The site on this 5-formyltetrahydrofolate cyclo-ligase from Cytophagales poses a mixed chemical problem. Aromatic and aliphatic side chains from a helix and nearby strands lie among aspartates, glutamines and exposed backbone, so a binder must cover nonpolar surface while accommodating polar groups that otherwise pair with water. All structures and outcomes here are computed rather than measured, and each change in binding reflects how a structure prediction model rates that variant's interface.

Target sequence: MTKTALRKRFLAERKALCTETVAERSRVIAERFFDFAYGQINSSASSTVHTFLPIQRQNEVDTWLIIYRLWQNFPQVRVITAVTNTTSNLLTHYQLTPQTELRENRWGIPEPVSVTQPINPSEFDIVLVPLLAFDLIGHRVGYGKGYYDRFLSECRPDCLKLGLSLFEPIELIPDIESTDIPLDFCLTAEQVYTF

Starting minibinder, 93 residues: GEEARKVLEQALKILATQGEKAPDQIVFHILIALKKGKITPEEAGEILAEMDFKTGGKAAEEQEKAEKKLSPEFREKADKMEKYFEKYKGLFQ

At the start, Phe28, Leu31 and Ile32 on binder helix 2 cover a patch formed by target Phe36, Leu160, Phe185 and Val192. Binder helix 1 lies against target Tyr38 and Gly39, while binder Lys21 and Lys38 form salt bridges with target Asp35 and Asp158, respectively. Each candidate is made from and compared with the reference, meaning the best design so far.

## Candidate 1

With K13H and I32N, predicted affinity is far lower. Binder Lys13 has no steady target contact, whereas Ile32 nestles among target Phe36, Gln40, Leu160 and Phe185. The variant cannot be placed reliably. Burying a polar amide in this largely nonpolar patch is a plausible cause, though the two substitutions are not separated.

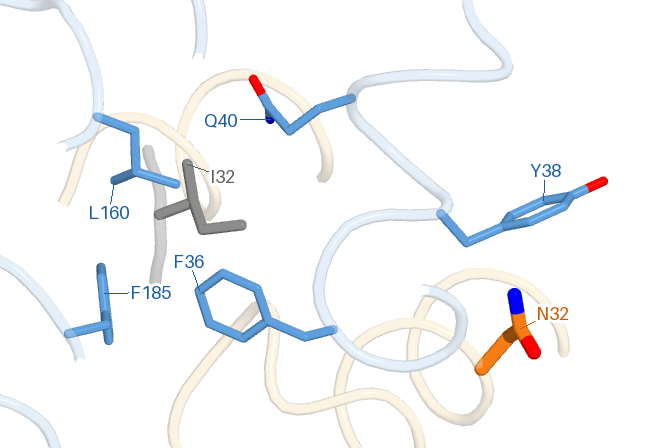
I32N, overlaid on the reference pose, with the old side chain in gray, the new one in orange, and target Phe36, Gln40, Leu160 and Phe185 in blue. Throughout, dashed lines are the polar contacts of just the one model drawn; only those that persist from model to model count as bonds in the text.

## Candidate 2

Q10K, Q18K and K36Y together score far below the reference. Originally, binder Gln10 hydrogen-bonds to the backbone of target Gly39 and Asn42, Gln18 to target Tyr38, and Lys36 to target Gln40. The binder now sits differently: Lys10 reaches target Asp184 and Phe195, Lys18 has no steady partner, and Tyr36 meets target Asp35 and Val192. These new contacts apparently do not compensate for the original arrangement.

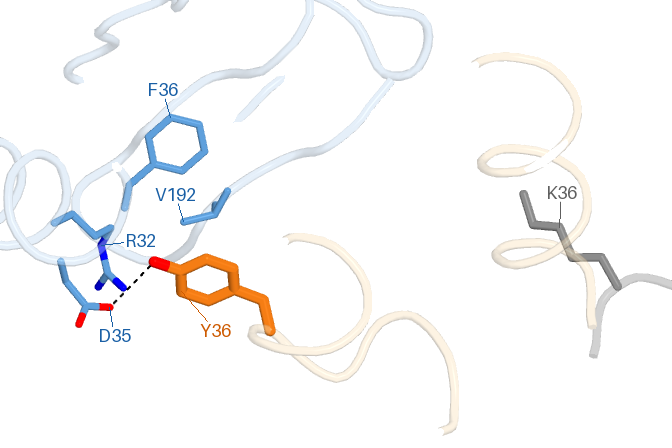
K36Y near target Asp35, Phe36 and Val192, with the old binder overlaid on the new pose.

## Candidate 3

Q25V with K36N brings a large predicted loss. In the reference, binder Gln25 rests against target Asp35 and Tyr38, and Lys36 reaches target Gln40 and Asp158. Both replacements on helix 2 are shorter and may miss those partners, but no dependable pose is available to confirm this.

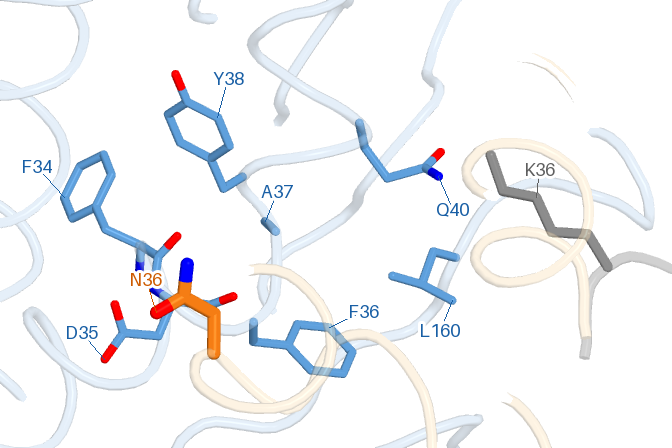
K36N overlaid on the reference pose, with target Phe36, Gln40 and Leu160.

## Candidate 4

The variant carrying Q25R, F28H and H29D is expected to be a much weaker binder. Its Arg25 gains a salt bridge to target Asp35, but His28 keeps only target Phe36, losing Val192. Asp29 lacks the former histidine's hydrogen bond to target Gln40, and binder Gln10 loses its backbone partners. Added polarity and charge in the middle of helix 2 probably outweigh new contacts near the target's C-terminus.

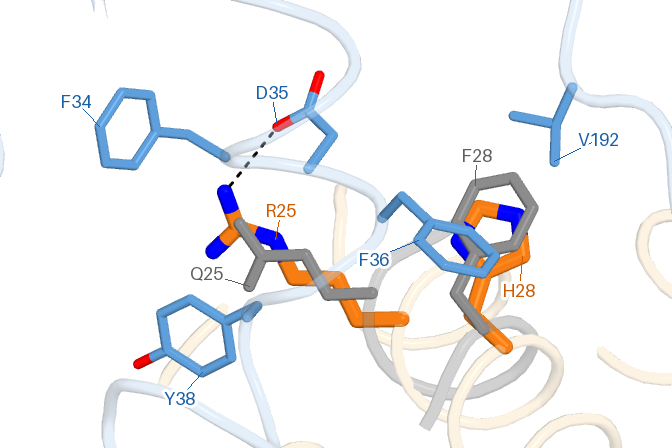
Q25R and F28H beside target Asp35, Phe36, Tyr38 and Val192.

## Candidate 5

Combining K13R, Q18S and K36E lowers predicted affinity sharply, and the binder's position becomes uncertain. Binder Lys13 has no steady contact to lose, but serine may be too short to replace Gln18 against target Tyr38. Glutamate also reverses the charge of binder Lys36, which lies beside target Asp158, so repulsion could contribute.

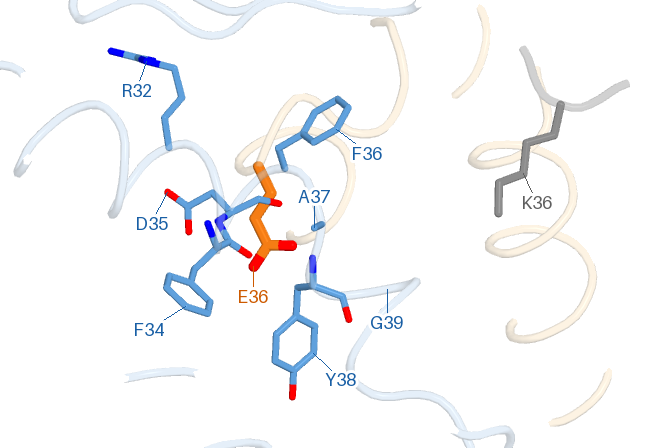
K36E overlaid on the reference pose, with target Asp35, Phe36 and Tyr38.

## Candidate 6

Q10L, L31V and K36Y give a large predicted loss. Leucine cannot make the side-chain hydrogen bonds of binder Gln10, valine has less reach than Leu31 toward target Phe185, and tyrosine removes the positive charge beside target Asp158. No reliable pose emerges, leaving the share of each substitution unknown.

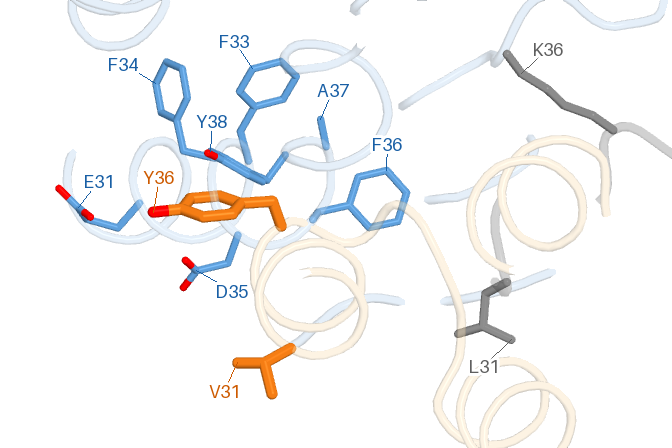
K36Y and L31V overlaid on the reference pose, with target Phe34, Asp35, Phe36 and Tyr38.

## Candidate 7

With K13S, Q25Y and F28M, the design scores far below the reference. Binder position 13 still has no steady contact, and Tyr25 keeps the glutamine's partners while hydrogen-bonding to target Asp35. Met28, however, touches target Phe36 without reaching Val192. Binder Leu31, Ile32 and Lys36 also lose target Phe185, Leu160 and Gln40, respectively. This suggests a poorly seated helix 2, despite new loop contacts with target Thr194 and Phe195.

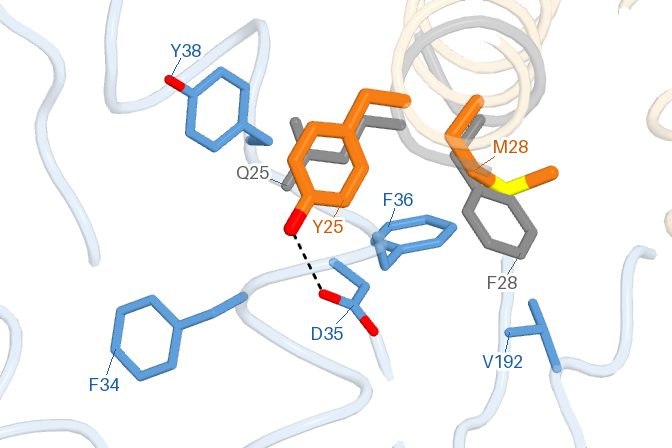
Q25Y and F28M with target Asp35, Phe36, Tyr38 and Val192.

## Candidate 8

Q18Y and F28L are expected to make a far weaker binder, and the modelled placement is unreliable. In the reference, binder Gln18 bonds to target Tyr38, while Phe28 spans target Phe36 and Val192. Histidine, methionine and leucine at position 28 all accompany large losses, which suggests that the phenyl ring's shape matters, although none is tested alone.

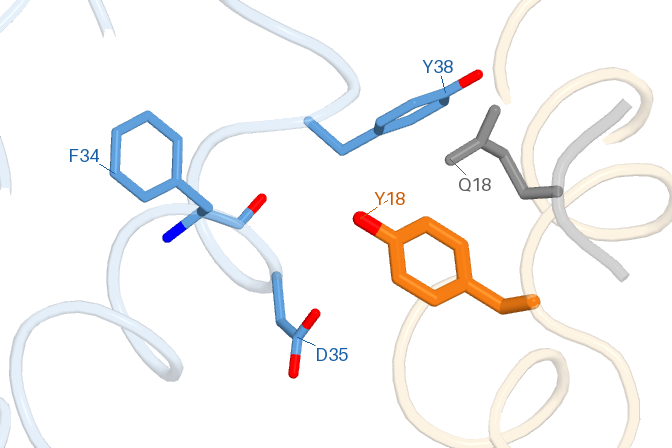
Q18Y near target Phe34, Asp35 and Tyr38.

## Candidate 9

Q18W, L70M and F74M yield a predicted gain, and all three are carried into the new reference. Binder Met70, in a loop, now lies against target Thr194, and Met74 on helix 5 meets target Thr194 and Phe195. Neither predecessor has a steady contact. Trp18 gives up the glutamine's hold on target Tyr38, while binder Leu31 and Lys36 lose contacts with target Phe185 and Gln40. Broader coverage of the target's C-terminus may explain the gain, but no single substitution can be credited.

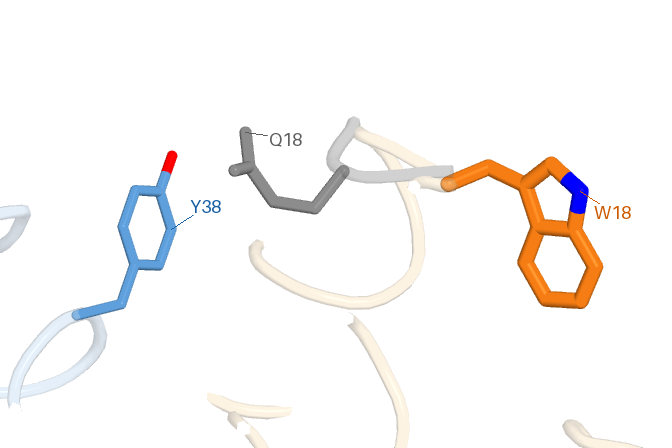
Q18W with target Tyr38.

## Candidate 10

L31M, K35T and M74Y score far below the new reference. Binder Leu31 only grazes target Phe185, but Lys35 lies along target Asp184, Phe185 and Phe195 and bonds to the backbone of the last. Threonine probably cannot span this distance, and tyrosine may fit less well than Met74 against target Thr194 and Phe195. The variant's pose is too uncertain to check either idea.

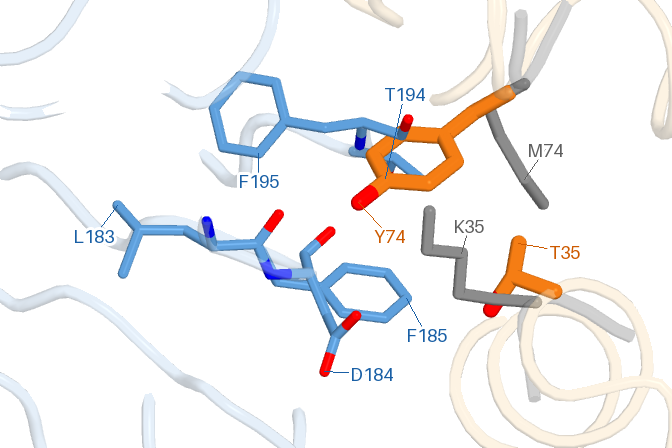
K35T and M74Y overlaid on the reference pose, with target Asp184, Phe185, Thr194 and Phe195.

## Candidate 11

Predicted affinity is lower with L31F and K69Y. Binder Phe31, like the leucine, hardly reaches target Phe185. In the loop, Tyr69 retains the lysine's contacts with target Gln191, Tyr193 and Thr194 and adds a hydrogen bond to Gln191. However, binder Lys35 no longer rests on target Phe195, nor Met70 on target Thr194, so the added bulk may disturb neighbouring side chains.

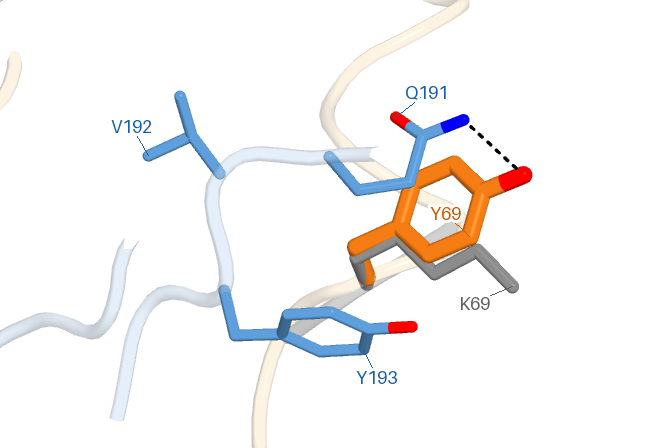
K69Y beside target Gln191, Val192 and Tyr193.

## Candidate 12

K69S and S71V produce a large predicted loss. Binder Ser69 still bonds to the backbone of target Thr194 but lacks the lysine's packing against target Gln191 and Tyr193. Val71 touches target Ile137 and Phe195, yet loses the backbone pairing that Ser71 makes with target Thr194. The extra nonpolar contact seems a poor exchange for the loop's fit along this strand.

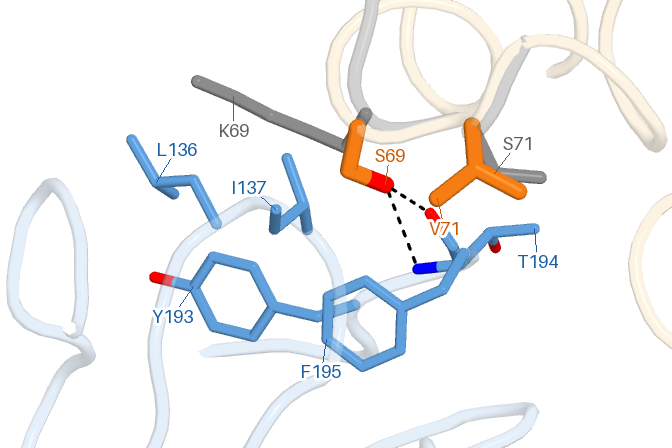
K69S and S71V with target Ile137, Tyr193, Thr194 and Phe195, the old binder overlaid on the new pose.

## Candidate 13

Pairing H29L with S71V is expected to weaken binding greatly, and no trustworthy pose results. Binder His29 hydrogen-bonds to target Gln40, and Ser71 to the backbone of target Thr194 and Phe195. Neither new side chain can form hydrogen bonds, which may leave polar target groups covered but unpaired.

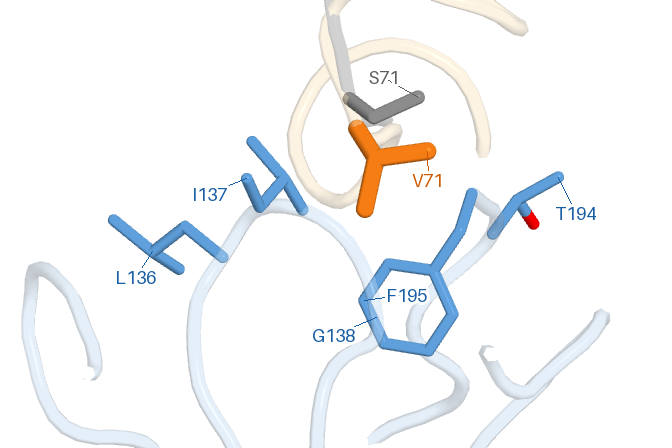
S71V overlaid on the reference pose, near target Ile137, Thr194 and Phe195.

## Candidate 14

With D24I and M74F, predicted affinity is higher, and both substitutions enter the reference. Binder Asp24 on helix 2 sits close to the like charge of target Asp35, whereas neutral Ile24 merely brushes it. Phe74 restores the starting residue and keeps the methionine's contacts with target Thr194 and Phe195. Binder Lys35 gains a salt bridge to target Asp184, and Lys36 regains its bond to target Gln40. Relief of repulsion is a likely contributor, though it cannot be separated from the ring's return.

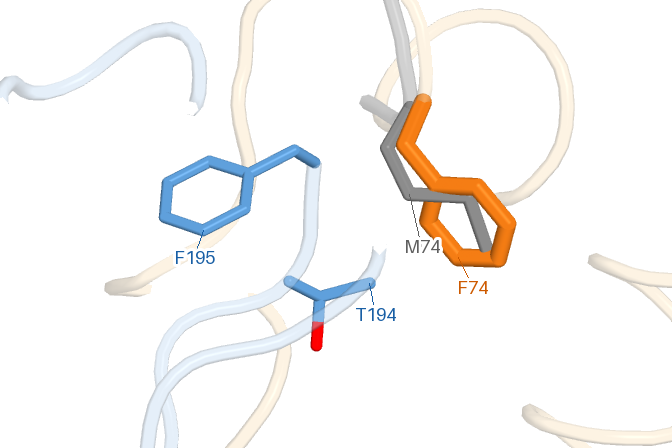
M74F against target Thr194 and Phe195.

## Candidate 15

Q10N with K69N scores about level with the reference, and neither is kept. Binder Asn10 loses the glutamine's bonds to target Gly39 and Asn42 and only skims target Ser43. Asn69 preserves the lysine's packing and backbone pairing and adds a hydrogen bond to target Gln191. Either both changes matter little or their effects offset each other.

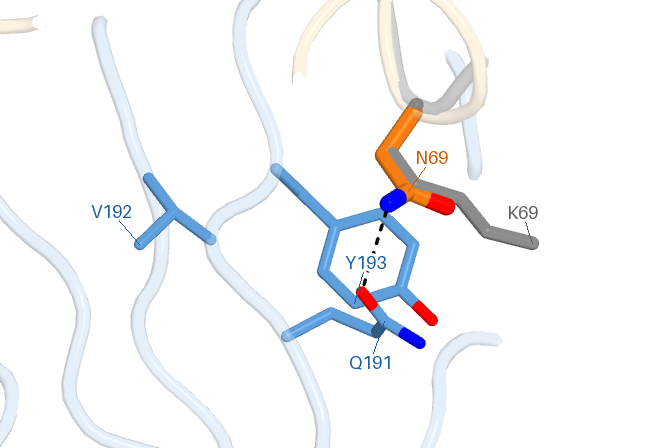
K69N beside target Gln191, Val192 and Tyr193.

## Candidate 16

T17Y, W18F and S71H lead to much lower predicted affinity, with no dependable placement. In the current reference, binder Thr17 scarcely meets target Tyr38, while Trp18 now both rests on it and hydrogen-bonds to it. Phenylalanine lacks the indole NH for such a bond, and histidine may be too large to replace binder Ser71 against the backbone of target Thr194 and Phe195.

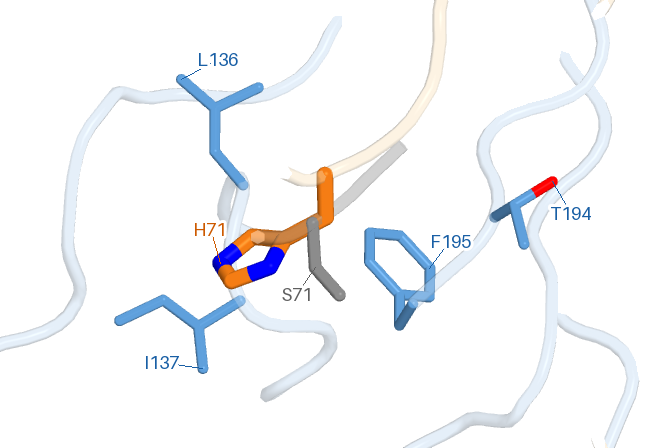
S71H with target Leu136, Ile137, Thr194 and Phe195.

## Candidate 17

The combination of Q25Y and I32L scores far below the reference. Binder Tyr25 stays against target Asp35 and Tyr38 but lacks the hydrogen bond that Gln25 now makes to Asp35. Leu32 retains only target Phe36, losing Gln40, Leu160 and Phe185. Binder His29 and Lys38 also lose their polar links to target Gln40 and Asp158. Because leucine and isoleucine are isomers, the lost packing suggests that branching matters here as well as hydrophobicity.

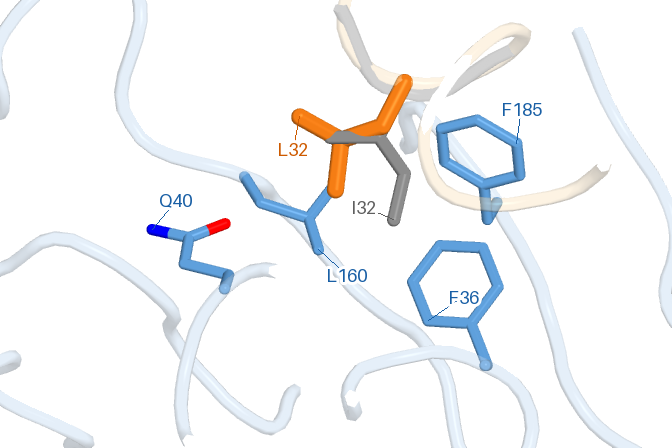
I32L with target Phe36, Gln40, Leu160 and Phe185.

## Candidate 18

I24P, K69G and Y84K bring a large predicted loss and leave the pose unresolved. Binder Ile24 makes little target contact and Tyr84 on helix 5 makes no steady one, so their replacements may act through the binder's fold. Glycine removes the side chain lying on target Gln191 and Tyr193 and could also loosen the loop.

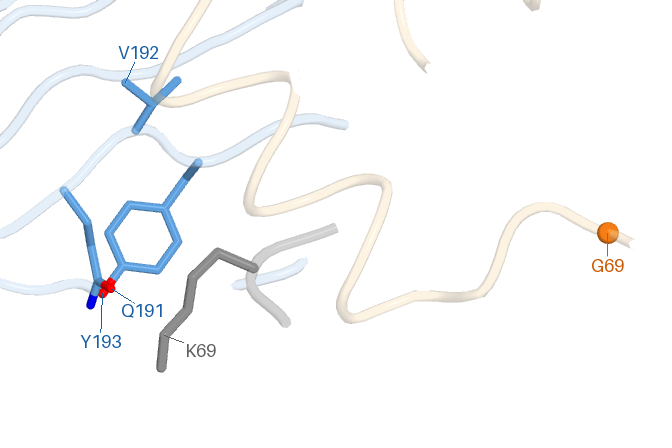
K69G overlaid on the reference pose, with target Gln191, Val192 and Tyr193.

## The resulting design

Candidate 14 is the best overall and scores far above the start. It carries Q18W, D24I and L70M, with position 74 back at phenylalanine.

Final sequence: GEEARKVLEQALKILATWGEKAPIQIVFHILIALKKGKITPEEAGEILAEMDFKTGGKAAEEQEKAEKKMSPEFREKADKMEKYFEKYKGLFQ

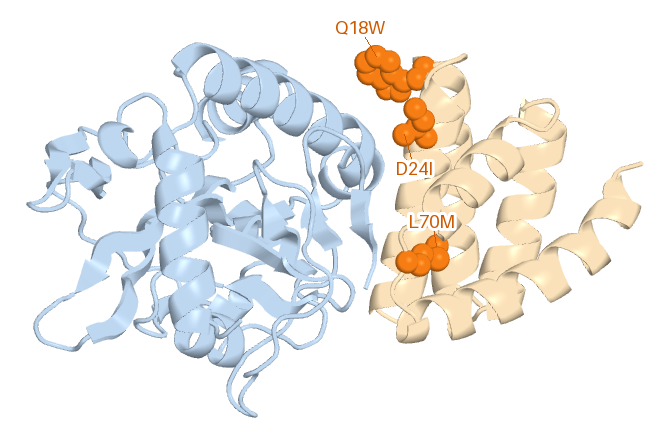
The whole final complex, with the target in pale blue, the binder in pale orange, and side chains that differ from the start as orange spheres.

## What the target wants from a binder

The predictions favor a closely fitted nonpolar centre on helix 2, with binder Phe28 spanning target Phe36 and Val192, and Ile32 reaching target Phe36, Leu160 and Phe185. Around it, they favor polar side chains with enough reach: binder His29 and Lys36 for target Gln40, Lys21 and Gln25 for target Asp35, Lys35 for target Asp184, and Lys38 for target Asp158.

On one flank, binder Ile14 and Trp18 cover target Tyr38. On the other, binder Lys69 and the small Ser71 pair with the target's C-terminal backbone, while nonpolar Met70 and Phe74 cover target Thr194 and Phe195. Asparagine appears tolerable at binder positions 10 and 69 when introduced together.

Since every candidate combines substitutions, preferences at single positions remain inferences. With that limit, the predictions favor avoiding acidic residues beside target Asp35 or Asp158, changes of shape or polarity at binder positions 28 and 32, shorter replacements for Lys35 and Lys36, very small residues at 69, and larger ones at 71.